Side-chain changes in a minibinder directed at a bacterial HDOD domain-containing protein

Target, an HDOD domain-containing protein from Bacteria: MDAQTFFRKLDRIQEIPTLPTVALKVNKMLQDYDTSIKTLSKTIEKDQAMVSKILRLVNSAFYGFQSRINNIPHAVTILGFNTVRNAVISVSIIDTFSEKGAFEGFNVTDFWKHSVAVAVTSRYLAEKTRLAIPDESFVAGLLHDVGKVVLAQHFKEFFGQVWESMHKDDLSFYEAEKKLLPANHAQIGAHLAKRWHLPAGLIDAMRYHHAVRKTAYNLNLLISVHVADIIVNNYKIDPESESDFSVTHPEAVKLMAAELETVSDWFPNVSTEIESACDFFLEEGE

Starting minibinder: SKEEWEYAKKLVERILGYVIEAYKYAKSGNYKKAKGNLEKAKKEFEKEKDKLPPKLRKKLIEAFNEGDIKKLKRIAKKWVYKRPY

Predicted complex (target, then binder):
Amino acid sequence: MDAQTFFRKLDRIQEIPTLPTVALKVNKMLQDYDTSIKTLSKTIEKDQAMVSKILRLVNSAFYGFQSRINNIPHAVTILGFNTVRNAVISVSIIDTFSEKGAFEGFNVTDFWKHSVAVAVTSRYLAEKTRLAIPDESFVAGLLHDVGKVVLAQHFKEFFGQVWESMHKDDLSFYEAEKKLLPANHAQIGAHLAKRWHLPAGLIDAMRYHHAVRKTAYNLNLLISVHVADIIVNNYKIDPESESDFSVTHPEAVKLMAAELETVSDWFPNVSTEIESACDFFLEEGE
Amino acid sequence: SKEEWEYAKKLVERILGYVIEAYKYAKSGNYKKAKGNLEKAKKEFEKEKDKLPPKLRKKLIEAFNEGDIKKLKRIAKKWVYKRPY
Repeated sequence: MDAQTFFRKLDRIQEIPTLPTVALKVNKMLQDYDTSIKTLSKTIEKDQAMVSKILRLVNSAFYGFQSRINNIPHAVTILGFNTVRNAVISVSIIDTFSEKGAFEGFNVTDFWKHSVAVAVTSRYLAEKTRLAIPDESFVAGLLHDVGKVVLAQHFKEFFGQVWESMHKDDLSFYEAEKKLLPANHAQIGAHLAKRWHLPAGLIDAMRYHHAVRKTAYNLNLLISVHVADIIVNNYKIDPESESDFSVTHPEAVKLMAAELETVSDWFPNVSTEIESACDFFLEEGE
Repeated sequence: SKEEWEYAKKLVERILGYVIEAYKYAKSGNYKKAKGNLEKAKKEFEKEKDKLPPKLRKKLIEAFNEGDIKKLKRIAKKWVYKRPY
């Protein structure tokens, strides 16, 4: 099956999510320079389940606020439009994918724990280096691997072939995909992000996080996700041994050399933030 | 097959257990117990290494021949804890 045929099949799967109406409206409103806090808040408040989840997300320890945020106008005032939009998008996508069966070797809860780890780490790198907007980097990290959930839930035979090859040939998921599949998880994720009308910077961060392109829209956002993904994957294996960062793109090495050289100094503190953020998502996994 | 995967995974987990103990003893300066645990890891490996995927087997042979406890730990741990994410 070629890539074109694969994406036609993907587009015909009715269970593959459209974002909830509220998330699409919020996304469009933030493209409008004149959007007010009142208008945004009223749009979000039409979906009470969404309100509850957003407020729990923004009150979680990983946002670091001392005071409890009790309503959407308050959240927008304190966090800003982009942070609240990103929370709406994040909750919407996680909800969409959390309730379906997947390939037996794919634990959806563990997948989202990894995605949160990359989100928190990407945000940290963006903040530390000042190369990208931290909240955008968080969302890009959270969503970067969503194509894997699509493969695991809707293309189980392809997912099974990749999984087997990872072990038989001692390959990464990405290396096995390149060998076996008509399209990889990064391409699938970017295709969905485009269908969801996400910003071009987010689309490119998802599309190129394994194959950095200097021509990408918002290159620094892409680099933040690329480096975060590499660090999280290597640190999970052995936080106390020498890490293998050889797959890191040269531009990312240039821009983040200090952070890559000192991972063992700062990543333990980031891990504490990851645990706090994961506690929120584990409540959803019950 | 799933059965072959589970068998190989359990074998590598046993090897990793001895390698972790060897690493801990080496860090504490107990080189006799470190070497003993490394020998137990090698014995488990040599006993059933043909049931491991060829590329993993080759990497473990190389690391055992070098006596490199850190390399053994990384190879085994990376393979056992492979995730699709």

All structures and binding outcomes described here were computational predictions, and none was measured in an experiment.

1. Changing binder tryptophan 79 to phenylalanine and proline 84 to isoleucine was predicted to reduce affinity relative to the starting design, which remained the template (the best design so far). Trp79, in helix 4, had lain against target His167 and Asp170 and hydrogen-bonded to the His167 backbone. Phe79, which lacks the indole NH, held no stable contact. Pro84, in the C-terminal loop, had nestled among target Phe106, Phe159, Trp163 and Phe173, with a backbone hydrogen bond to Lys148, whereas Ile84 touched only His167. New contacts nearby, including a hydrogen bond from binder Arg83 to target His114, apparently did not compensate. Either change could have caused the loss.

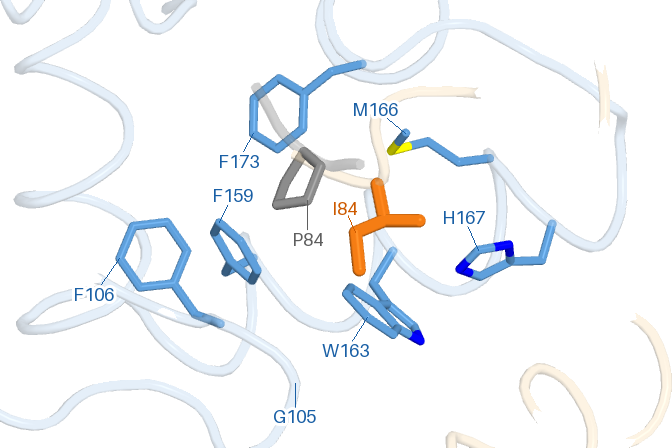
Proline 84 to isoleucine near target Phe106, Phe159, Trp163, His167 and Phe173, with the old side chain in gray, the new one in orange and target residues in blue. In every panel, a dashed line is a polar contact in that particular model; only those that persist from model to model count as bonds in the text.

2. Against the template, the variant with lysine 77 to tryptophan and lysine 82 to tyrosine lost heavily in predicted binding and was discarded. Lys77, in helix 4, had touched target Ile237 and hydrogen-bonded to its backbone. Lys82, in the C-terminal loop, had run along target Met166, His167 and Asp170, forming a salt bridge with Asp170 and a hydrogen bond to the Leu171 backbone. The variant could not be placed reliably on the target. Bulky rings may have fitted poorly where flexible chains had lain, but the effects of the two changes could not be separated.

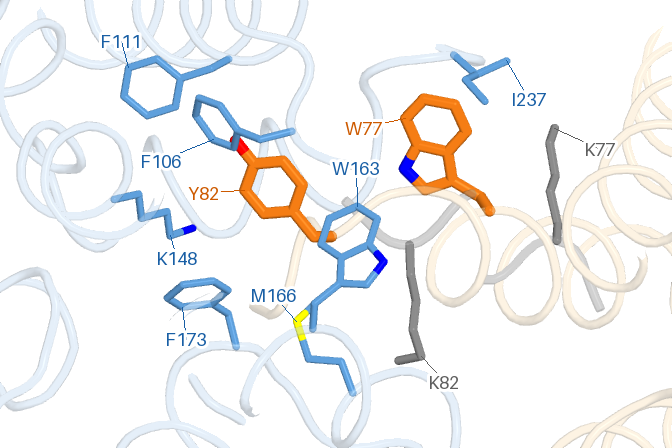
Lysine 82 to tyrosine and lysine 77 to tryptophan, shown with target residues including Trp163, Met166, Phe173 and Ile237.

3. The leucine 52 to isoleucine variant was predicted to bind better and became the template. Neither side chain at this loop position made a lasting contact with the target, so the contacts did not explain the gain. One possibility was that the β-branched residue subtly reshaped the loop, which also held binder Pro53, a partner of target Lys168 in the starting design.

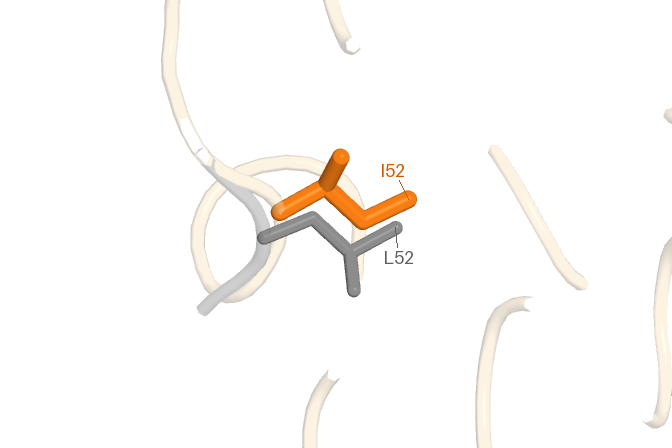
Leucine 52 to isoleucine, with no target residue near enough to be drawn.

4. In the variant combining lysine 77 to arginine with tryptophan 79 to phenylalanine, modelled recognition of the target was poorer than in the template, which was retained. Arg77 hydrogen-bonded to the backbone of target Lys236 and Ile237 and rested on Ile237 and Pro239, but lacked the salt bridge to Asp238 that Lys77 made in this template. Phe79 again gave up the contacts with target His167 and Asp170. Binder Lys2 and Lys73 also lost their salt bridges to target Glu104 and Asp238, respectively. The parallel with variant 1 cast suspicion on Phe79, although it had not been tested alone.

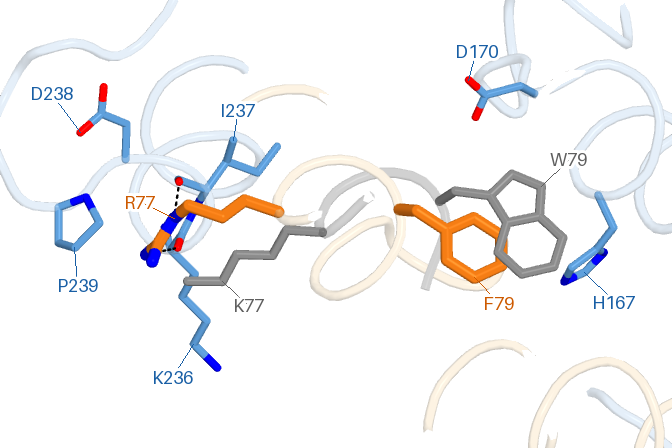
Lysine 77 to arginine and tryptophan 79 to phenylalanine, with target His167, Asp170 and Lys236 to Pro239.

5. The predicted binding outcome for lysine 27 to isoleucine was essentially a tie with the template, and the change was not adopted. Lys27, in helix 1, had formed a salt bridge with target Glu240 in the starting design but only grazed it in the current template. Ile27 made no persistent contact. A positive charge at this edge of the interface therefore seemed dispensable.

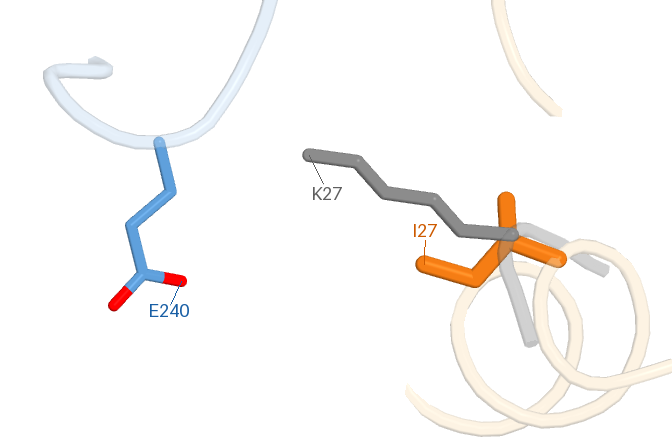
Lysine 27 to isoleucine beside target Glu240.

6. Incorporating lysine 55 to tyrosine and lysine 70 to arginine was predicted to reduce affinity sharply, and the template was unchanged. Lys55, in helix 3, had leaned on target Asp169, while Lys70, in helix 4, had formed a salt bridge with target Glu242. No dependable bound arrangement emerged for the variant. Because arginine preserved the charge at position 70, poor accommodation of the large ring at position 55 was a plausible cause, but neither change was examined separately.

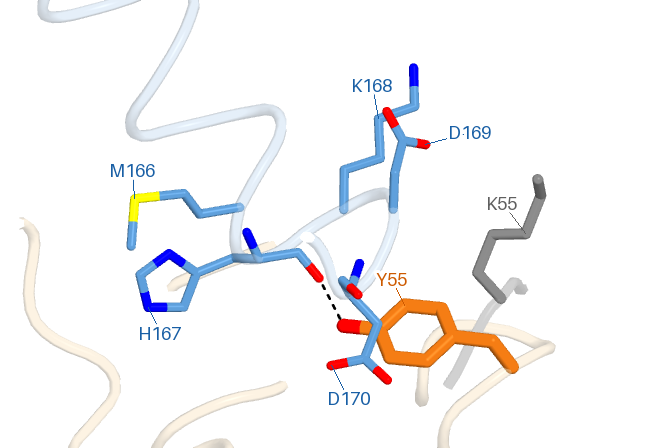
Lysine 55 to tyrosine next to the target stretch from Met166 to Asp170.

7. Against the template, tyrosine 85 to asparagine lost on predicted binding and was set aside. Tyr85, the binder's last residue, had sat against target Asp110, Phe111 and His114, all in a helix. Asn85 still touched Asp110 and Phe111 and added a hydrogen bond to the backbone of target Asn107, but no longer contacted His114. The result suggested that a broad aromatic surface served this partly aromatic site better than a small amide did, even one with a new hydrogen bond.

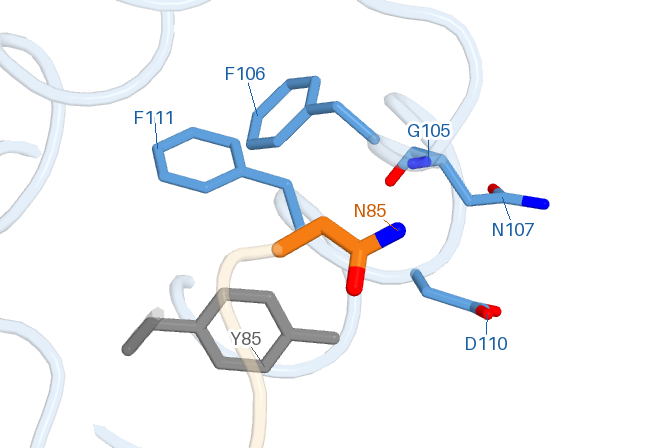
Tyrosine 85 to asparagine with target Phe106, Asn107, Asp110 and Phe111, the old binder being superimposed on the new pose.

8. The tryptophan 79 to lysine variant was predicted to bind far worse and was dropped. The packing of Trp79 against target His167 and Asp170, and its hydrogen bond to the His167 backbone, gave way to a model with no credible binding position. Lysine could in principle have donated a hydrogen bond or paired with Asp170, but it offered no rigid, flat surface. Taken with the Phe79 variants, this isolated change suggested that the site favored the indole's combination of a large ring and a well-placed donor.

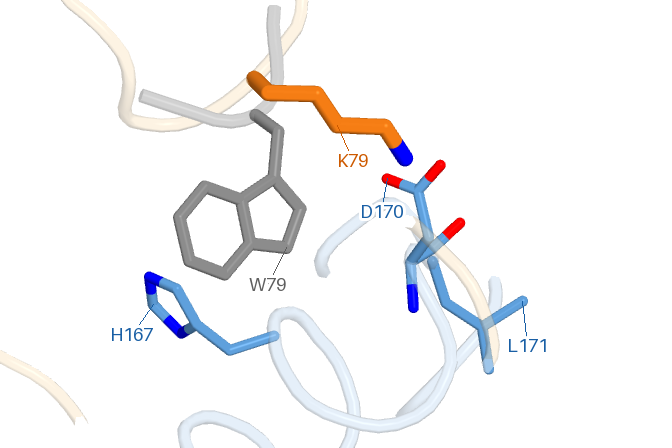
Tryptophan 79 to lysine with target His167, Asp170 and Leu171, the variant being superimposed on the earlier design's pose.

9. In the lysine 82 to alanine variant, computed recognition of the target was poorer than in the template, so lysine was kept. Ala82 only brushed target Trp163, Met166 and His167. Gone were the close packing of the lysine chain, its salt bridge to target Asp170 and its hydrogen bond to the Leu171 backbone, as was the salt bridge from binder Lys2 to target Glu104. The position appeared to need both reach and a terminal positive charge, a reading also consistent with the tyrosine in variant 2.

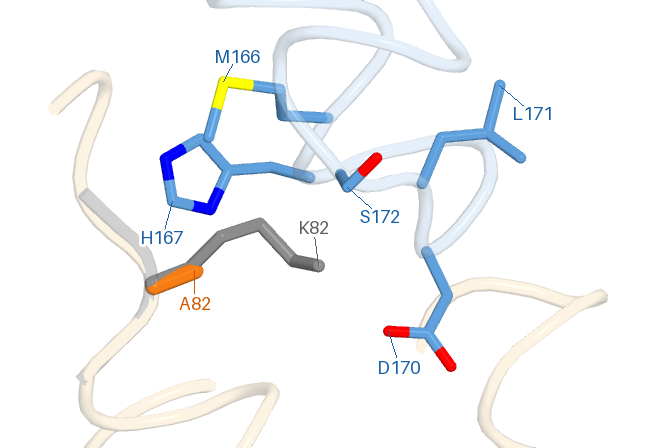
Lysine 82 to alanine with target Met166, His167, Asp170, Leu171 and Ser172.

10. For lysine 27 to arginine, the predicted binding outcome was neither a clear gain nor a clear loss, and the template stood. Despite its greater length and retained charge, Arg27 did not turn the marginal contact with target Glu240 into a stable one. With isoleucine and arginine both tolerated, position 27 seemed to contribute little.

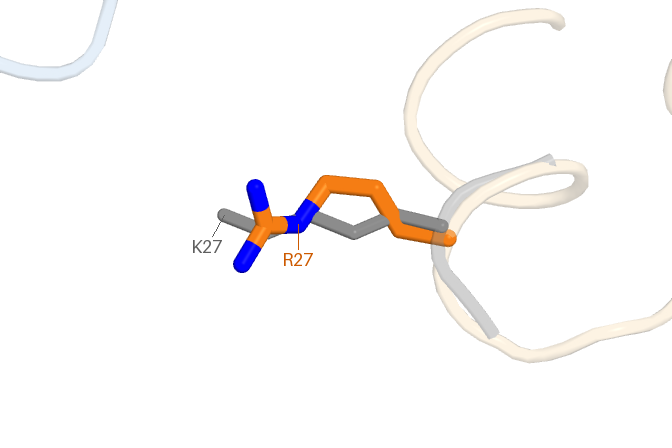
Lysine 27 to arginine, with the old binder superimposed on the new pose and no target residue near enough to be drawn.

11. Incorporating lysine 59 to glutamine was predicted to weaken binding greatly, and the change was rejected. Lys59, in helix 3, had packed against target Asp170 and formed a salt bridge with it. With Gln59, the position of the binder on the target became uncertain. Since glutamine is also polar and fairly long, the missing charge was the likeliest explanation. Asp170, a loop residue also contacted by binder Trp79 and Lys82, thus appeared to be a central anchor.

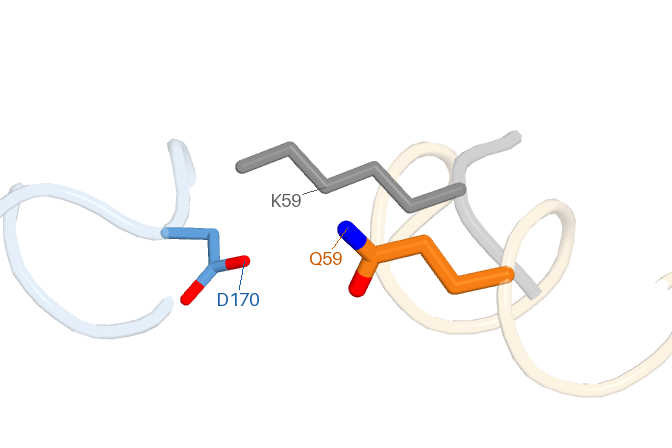
Lysine 59 to glutamine opposite target Asp170.

12. Against the template, arginine 74 to asparagine roughly tied on predicted binding and was not carried forward. Arg74, in helix 4, had hydrogen-bonded to target Asn234 in the starting design, but in the template it only skimmed target Asp244. Asn74 made a similarly faint contact with target Asp238. In contrast to Lys59, this basic residue had no firm acidic partner, which probably explained why its charge could be spared.

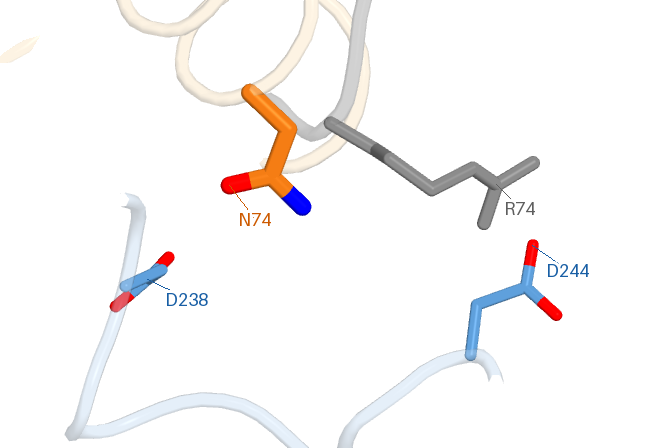
Arginine 74 to asparagine near target Asp238 and Asp244.

13. The variant with lysine 55 to valine and lysine 77 to leucine was predicted to bind better and replaced the template. Val55 rested on target Asp169, as Lys55 had. Leu77 packed against target Asp238, giving up the lysine's salt bridge to that residue and its packing and backbone hydrogen bond with Ile237. The contacts alone did not account for the gain, and neither change could be credited individually. Moderately sized aliphatic side chains may have fitted with less loss of flexibility than lysine, and without the bulk of the residues tried in variants 2, 4 and 6.

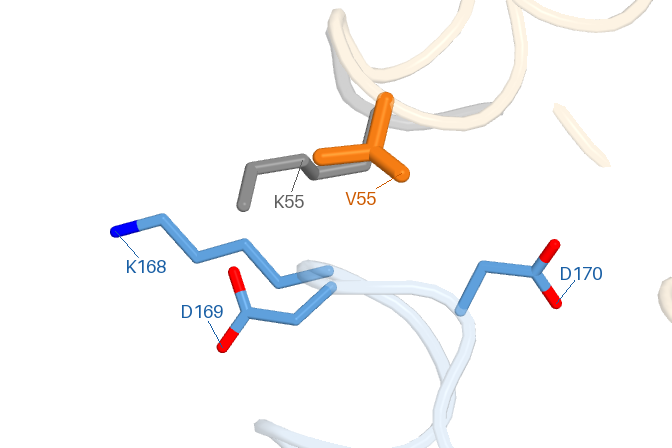
Lysine 55 to valine with target Lys168, Asp169 and Asp170.

14. In the tryptophan 5 to isoleucine variant, predicted recognition of the target improved over the template, and the change was kept. Trp5, in helix 1, had touched only target His167, whereas Ile5 settled against Trp163, Glu164, His167 and Lys168 along a target helix. Binder Lys2 gained packing on Trp163, and binder Lys9 both packed on and hydrogen-bonded to His167, although binder Pro84 lost contact with Trp163. The smaller side chain probably let helix 1 sit more snugly against this surface.

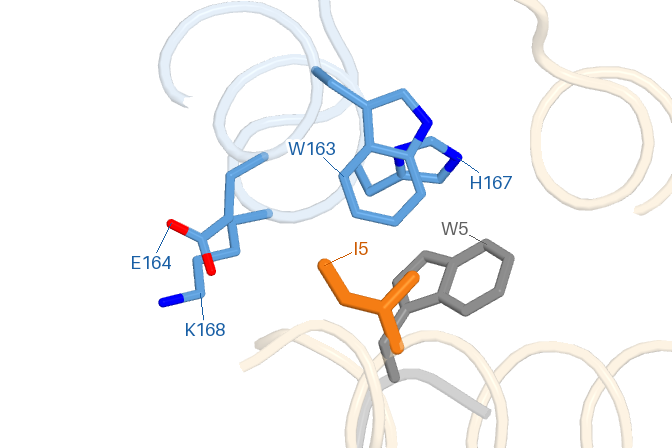
Tryptophan 5 to isoleucine with target Trp163, Glu164, His167 and Lys168.

Variant 14 was the best design overall, carrying Ile5, Ile52, Val55 and Leu77. Its interface was modelled with confidence, and its predicted binding was far better than that of the starting design.

Final minibinder: SKEEIEYAKKLVERILGYVIEAYKYAKSGNYKKAKGNLEKAKKEFEKEKDKIPPVLRKKLIEAFNEGDIKKLKRIALKWVYKRPY

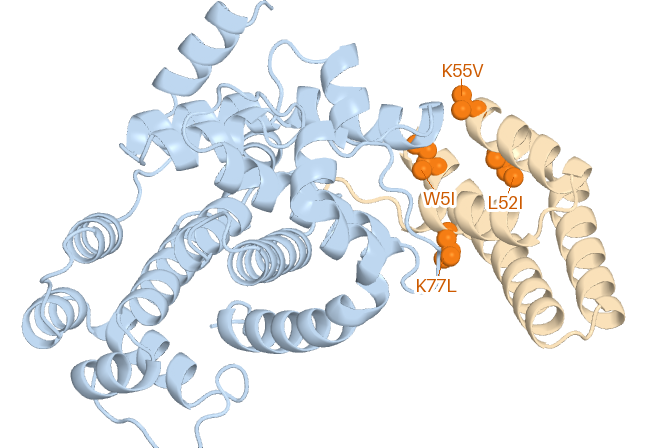
The whole final complex, with the target in pale blue, the binder in pale orange and side chains that differ from the start as orange spheres.

The predictions favored a binder centered on target His167 and Asp170, with tryptophan at position 79 for packing and a backbone hydrogen bond, and lysines at 59 and 82 to pair with the aspartate. They also favored an aromatic residue at 85, near target Asp110 and Phe111, and a compact hydrophobic residue at 5, against the target helix bearing Trp163 to Lys168. Proline at 84 appeared to suit the cluster of target Phe106, Phe159 and Phe173, though it was never changed alone. Valine at 55 and leucine at 77 were favored as a pair, and isoleucine at 52 for reasons that remained unclear, while positions 27 and 74 tolerated the changes tried. The predictions argued against replacing Trp79, removing the charges directed at Asp170 or shrinking Tyr85, and, more tentatively, against large aromatic residues at 55, 77 and 82.